Our starting design is a 71-residue minibinder that lays its first two helices across a largely helical surface of its target, a winged helix-turn-helix domain-containing protein from an unclassified Anaeromyxobacter.

Here is the target, which may be a single domain of that protein: MSTFARRLSLWKLLATSTEPLSLADLARRCGVSKNTAQRDLDALSAAGVGVVEERRGQRLYFSLAPGEWAPSAGHRSAARSERRR

And here is the starting binder: DSEEDDELLYRIEAIIEALMEEVEDPEEFEQALQQAEQFAKDLAPYFKDPKKKKKAIKKVIKKLRKKLKKK

Every structure and binding outcome we discuss is computed, with nothing measured in the laboratory.

From the binder's first helix, I12 and I15 lean against the target's W11, while R11 and E22 form salt bridges with the target's E68 and R7. From the second, F39 lies across the target's L8, W11 and K12, and D42 pairs with that same lysine. The target's F4 is surrounded by the binder's L19, M20, V23, A32 and A36.

We begin beside that phenylalanine, with the replacement M20L in the binder's first helix. All told, this design is predicted to bind the target more strongly. Both side chains touch the target's F4, but leucine is less flexible and may settle against the ring more readily. Elsewhere, binder Y46 picks up target A70, and binder E28 eases away from target S2. M20L becomes the running best.

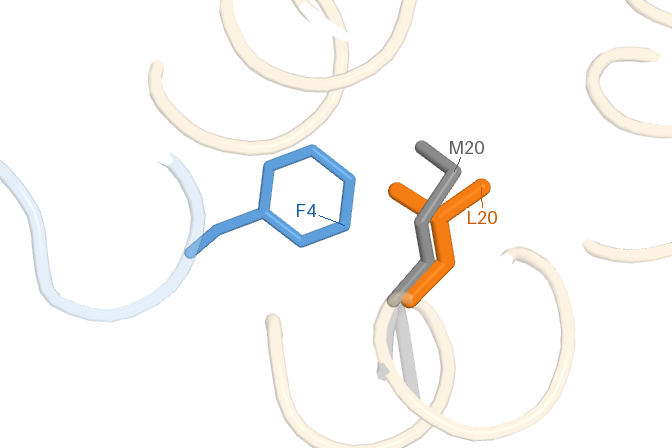
M20L beside the target's F4, with the old side chain in gray, the new one in orange and target residues in blue. The close-ups each come from a single predicted structure, whose polar contacts are dashed; the text counts only contacts that most of the models share.

Now we add E4R in the first helix and A36Y in the second. The direction for predicted binding is downward. Position 4 loses its faint touch on target P71. Where alanine sat against target F4, tyrosine only grazes F4 and L8, and binder V23 loses F4 as well. That suggests crowding, though we cannot separate the two replacements.

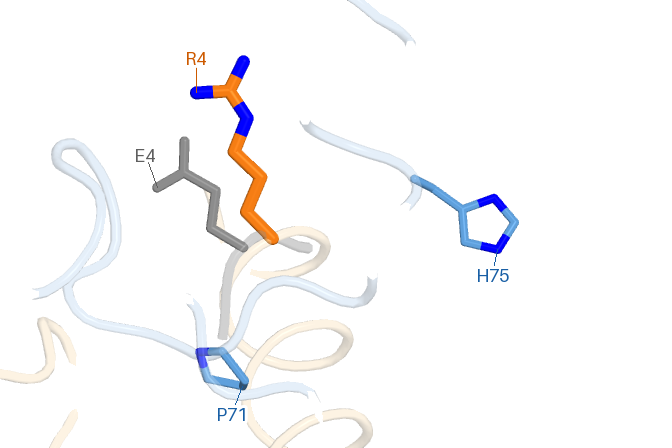
E4R, with the target's P71 and H75.

As for E7R, the binder is expected to bind about as well as before. This first-helix position has no lasting hold on the target with either charge, which may explain the indifference. The contact between binder Y46 and target A70 disappears at no apparent cost. We keep E7.

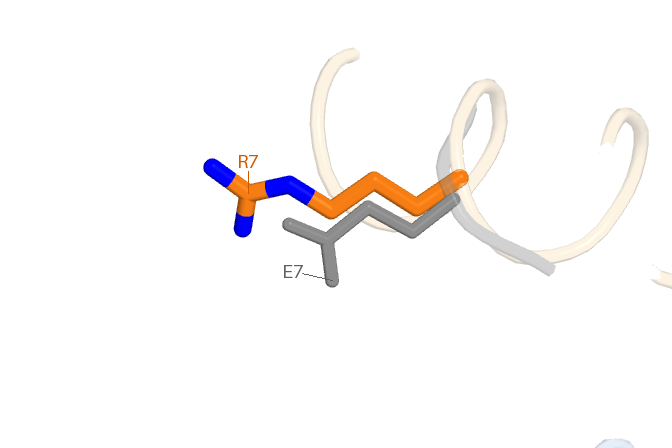
E7R, with no target residue near enough to draw.

Next come D42Q in the second helix and K48L in the loop after it. Taken together, they leave modelled binding about the same. The salt bridge to target K12 becomes a hydrogen bond, and position 48 stays clear of the target. A neutral polar partner may be enough for that lysine, but neither replacement is carried forward.

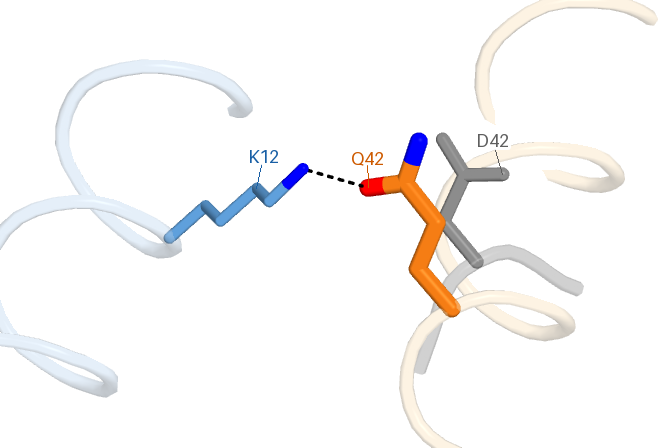
D42Q beside the target's K12.

Take L20I with E22Y, both in the first helix. Here predicted binding heads sharply downward. Isoleucine still meets target F4, but tyrosine gives up the salt bridge to target R7 and finds no stable partner. The pose shifts, bringing binder Q35 against F4. The lost charge pair is a plausible cause, and so is isoleucine's branching close to the helix backbone.

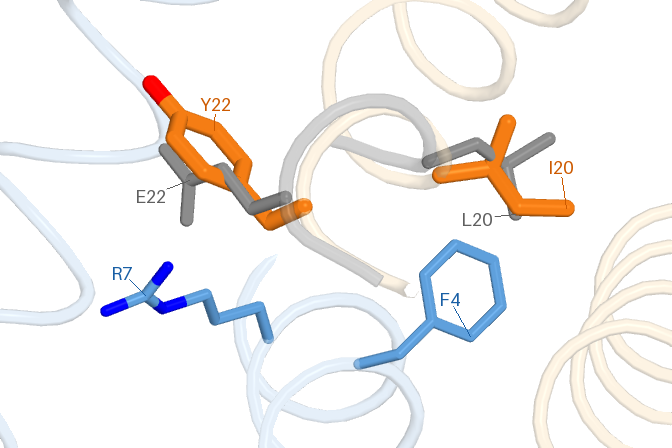
L20I and E22Y, with the target's F4 and R7.

With F39M, in the second helix, the binder ends up binding worse in the prediction. Methionine reaches the same target residues, L8, W11 and K12. Perhaps a thin, flexible chain covers that patch less well than a flat aromatic ring.

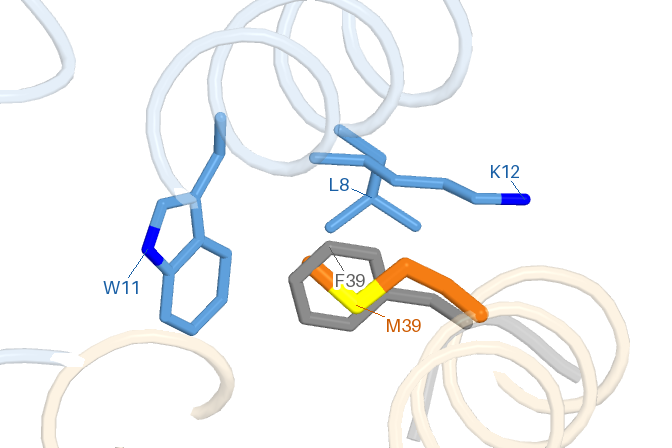
F39M among the target's L8, W11 and K12.

Near the start of the first helix, we have E4N. Overall, this design is computed to bind more weakly. The glancing contact with target P71 goes, as does the one between binder Y46 and target A70. Such small changes do not really explain the drop.

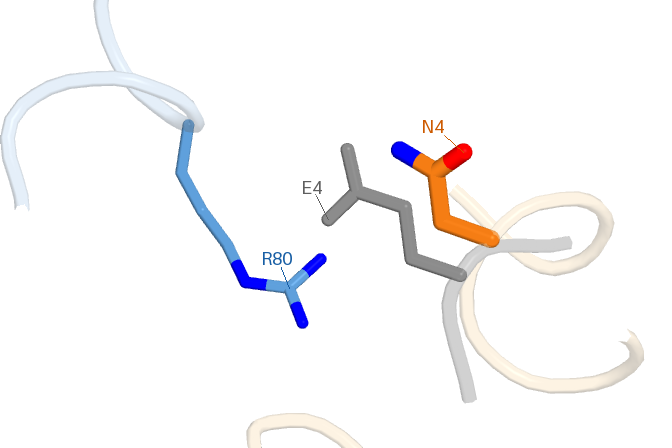
E4N and the target's R80, with the old binder laid onto the new pose.

F39W puts a larger ring on the second helix, and the predicted direction is downward. Tryptophan keeps target L8 and W11, adds a hydrogen bond to the L8 backbone and reaches target W69, but it lets go of K12. The new contacts apparently do not make up for the fit that phenylalanine had.

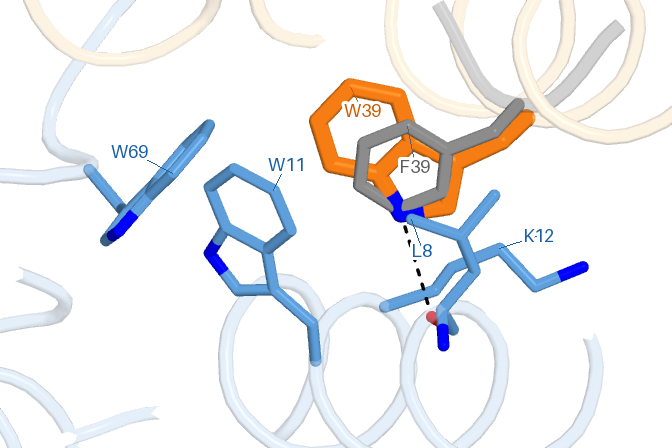
F39W among the target's L8, W11, K12 and W69.

As for D5F in the first helix with A36M in the second, the binder is predicted to bind far worse. Beforehand, D5 brushes target P71 and A36 rests against target F4. Afterward the binder cannot be placed reliably, so we have no new contacts to read. Crowding at position 36 is again a candidate, but D5F could also be responsible.

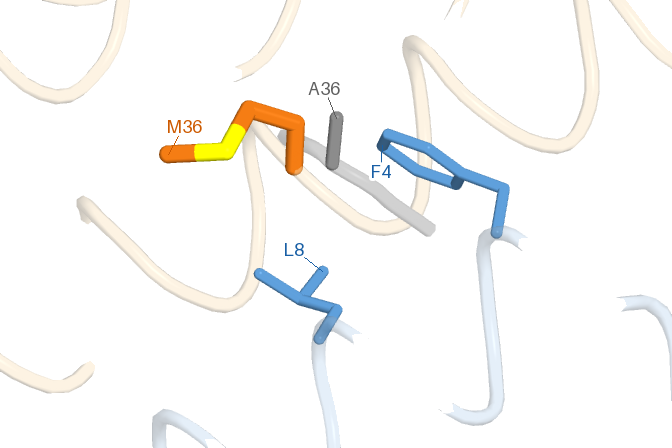
A36M, with the target's F4 and L8.

Back in the loop, consider K48G. On balance, this design holds the target more weakly in the model. Neither residue makes a lasting target contact, so the interface offers little explanation. Glycine may loosen the loop.

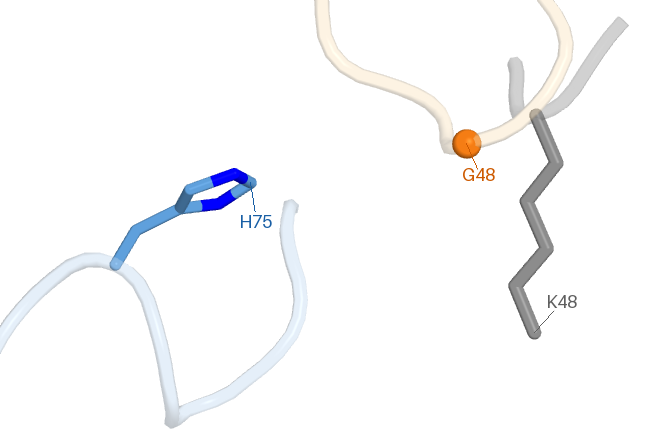
K48G, with the target's H75.

For F39L, in the second helix, predicted binding moves steeply downward. Leucine still touches target L8, W11 and K12, and binder E28 regains target S2. With methionine and tryptophan also falling short, the likely lesson is that this patch suits the particular size and shape of phenylalanine.

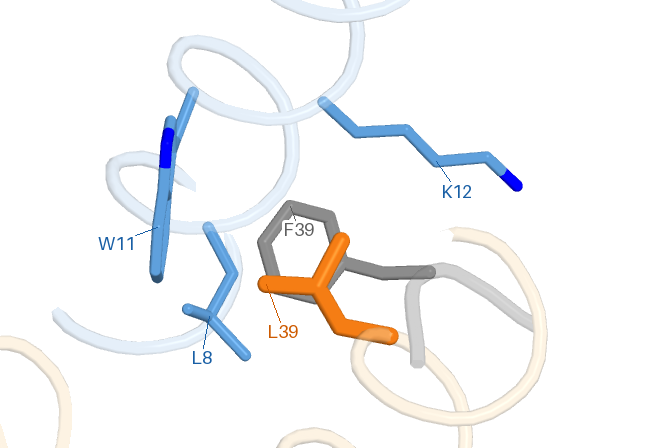
F39L among the target's L8, W11 and K12.

With L20F, in the first helix, the binder ends up with far worse computed binding. The contact with target F4 remains, and no others come or go. We can only infer that a rigid ring fits this space less comfortably than leucine does.

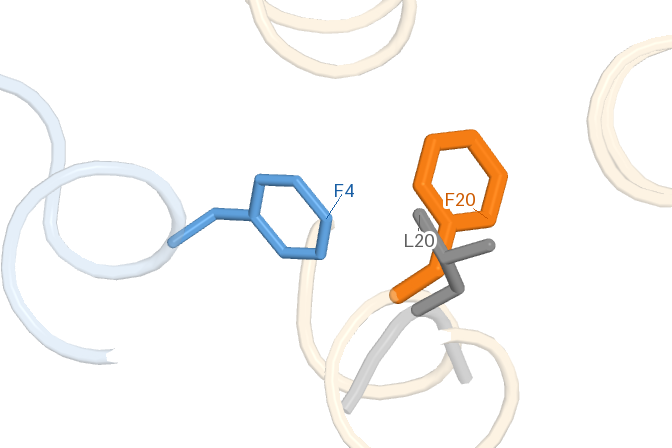
L20F beside the target's F4.

We return to the start of that helix for E4K. All told, this design is predicted to bind much as the running best does, and we keep E4. Lysine loses the light touch on target P71, just as asparagine did. So neither that contact nor the negative charge readily accounts for the E4N result.

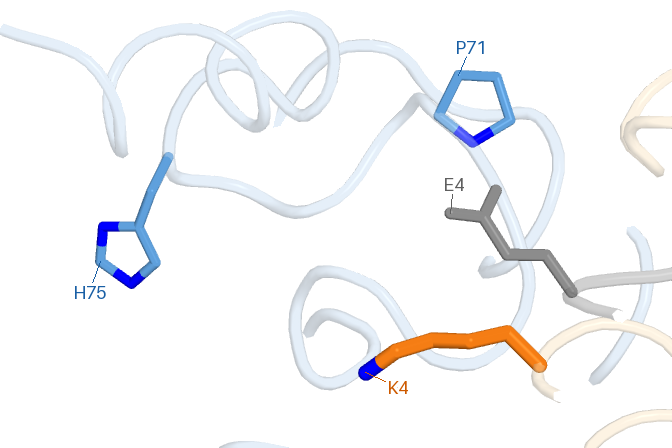
E4K, with the target's P71 and H75.

On the second helix, Q35F sends predicted binding a long way down. Glutamine lies against target A5, and phenylalanine keeps A5 while adding target L8. The contacts do not explain the loss, although the ring might intrude on binder F39, which also uses L8.

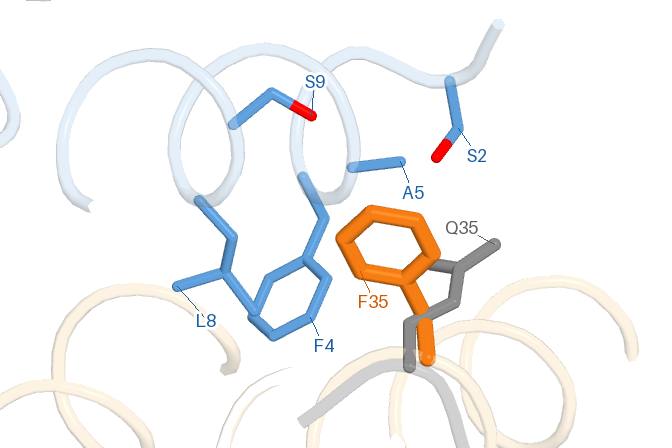
Q35F, with the target's S2, F4, A5, L8 and S9.

As for I12M, in the first helix, the binder is predicted to bind better. Both residues sit against target W11 and W69. Methionine is longer and unbranched, with a polarizable sulfur, so it may adapt better to the two tryptophan rings. Binder Y46 loses target A70, which again looks dispensable. The running best now carries I12M and M20L.

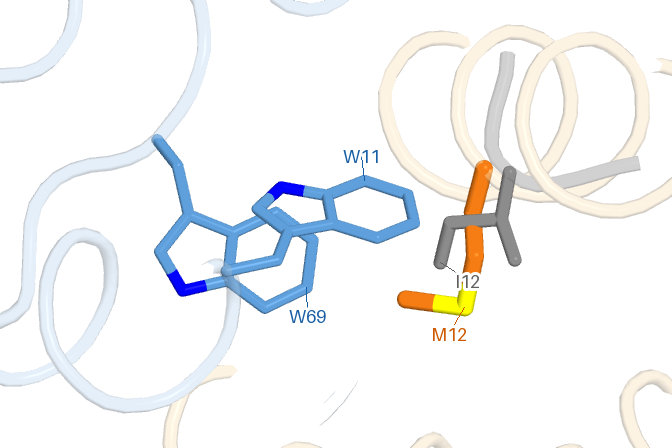
I12M beside the target's W11 and W69.

On that background, E28D shortens a side chain in the second helix. In sum, the design is expected to bind more weakly. A marginal contact with target S2 vanishes. Farther off, binder R11 and I16 lose close contact with target E68 and W11 respectively, while binder L19 gains target L44. The cost may come from a subtle resettling of the interface.

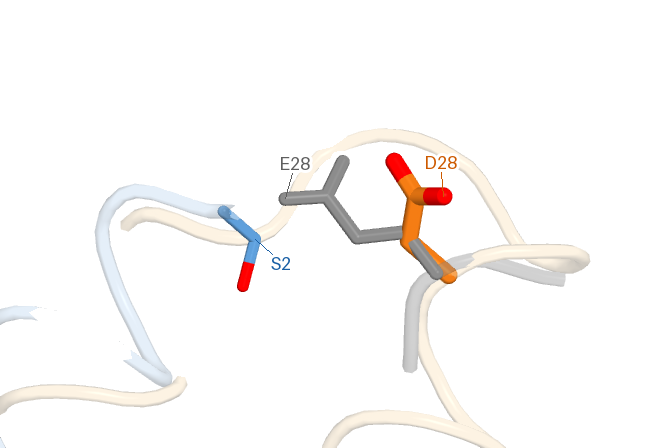
E28D, with the target's S2.

For I15Y, in the first helix, predicted binding shows no clear movement either way. Tyrosine keeps target W11, G48 and V49, gives up A47, and forms hydrogen bonds with E68 and the G48 backbone. Polar groups must shed water to make such bonds, which may cancel the benefit. I15 stays.

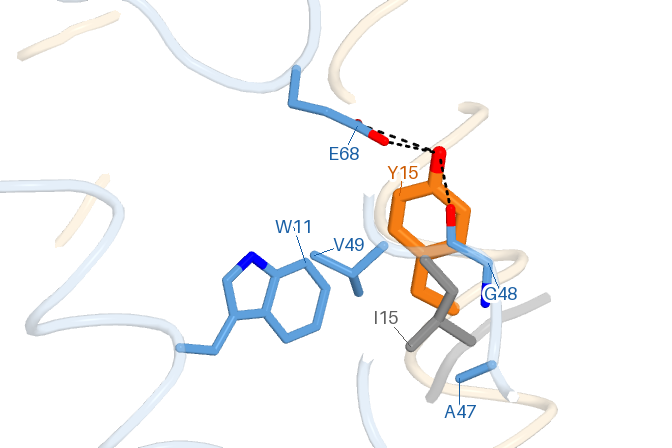
I15Y among the target's W11, A47, G48, V49 and E68.

With K48E, in the loop, the binder comes out far worse in predicted binding. Lysine had no regular partner, and glutamate only skims target R76. Binder R11 and I16 again slip from target E68 and W11. The effect may be indirect, perhaps through the shape of the loop, but the contacts leave its size unexplained.

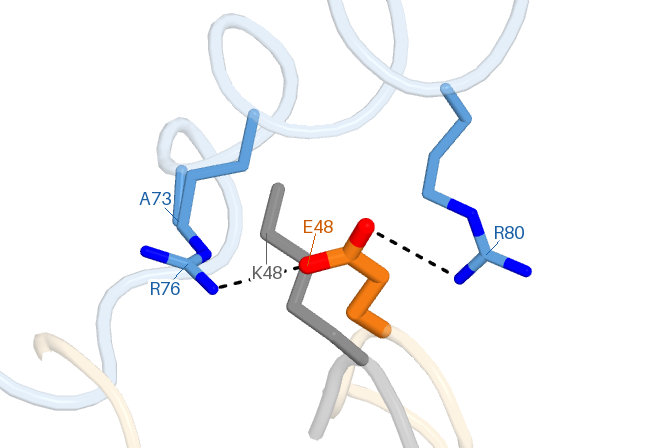
K48E, with the target's A73, R76 and R80.

Now pair L43M in the second helix with F47N in the loop. Altogether, this design is predicted to bind the target more strongly. Position 43 moves from target A15 and W69 to K12 and T16, and position 47 releases W69. Binder Y46 leaves T16, and binder R11 and I16 lose close contact with target E68 and W11, though the R11 salt bridge survives. Methionine may lie more comfortably along the target helix, but the credit belongs to the pair, and we keep both.

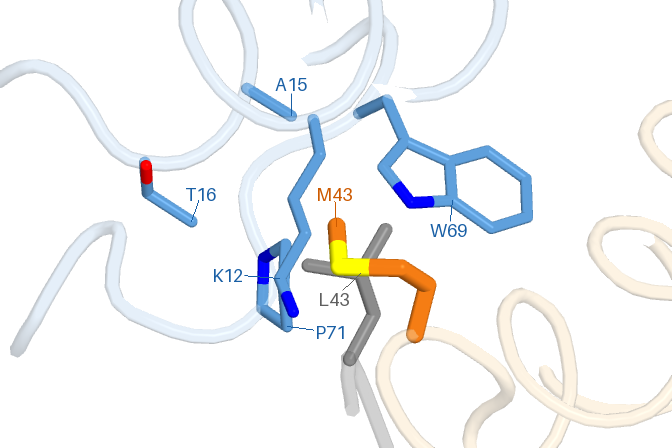
L43M among the target's K12, A15, T16, W69 and P71.

That gives us the best design overall, carrying I12M, M20L, L43M and F47N. Its interface is modelled with confidence, and it is predicted to bind far better than the starting design.

Here is its sequence: DSEEDDELLYRMEAIIEALLEEVEDPEEFEQALQQAEQFAKDMAPYNKDPKKKKKAIKKVIKKLRKKLKKK

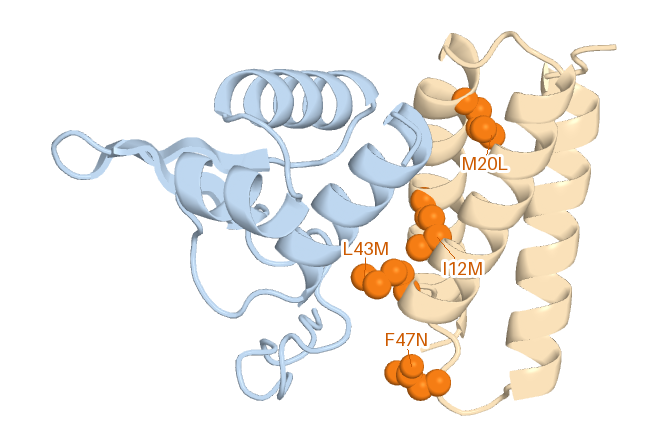
The whole final complex, with the target in pale blue, the binder in pale orange and the side chains that differ from the start as orange spheres.

So what does this target want from a binder? The predictions favor a closely fitted hydrophobic face on two helices. Around the target's F4, they favor leucine at binder position 20, supported by I16, L19, V23 and the small A32 and A36. Across the target's L8, W11 and K12, they prefer phenylalanine at 39 to every alternative tried. They favor methionine at 12, beside the target's W69, and methionine at 43 together with asparagine at 47. Position 15, against the target's W11, accepts isoleucine or tyrosine.

Around that core, the favored design keeps binder R11, E22 and D42 paired with target E68, R7 and K12, although glutamine appears tolerable at 42. The predictions argue against phenylalanine at 20 or 35, aspartate at 28, asparagine at 4, and glycine or glutamate at 48. Bulk at 36 and loss of the acid at 22 also look risky, though both are seen only alongside other replacements. Above all, the predictions favor refining the fit of hydrophobic side chains already at the interface over installing larger rings that reach more of the target.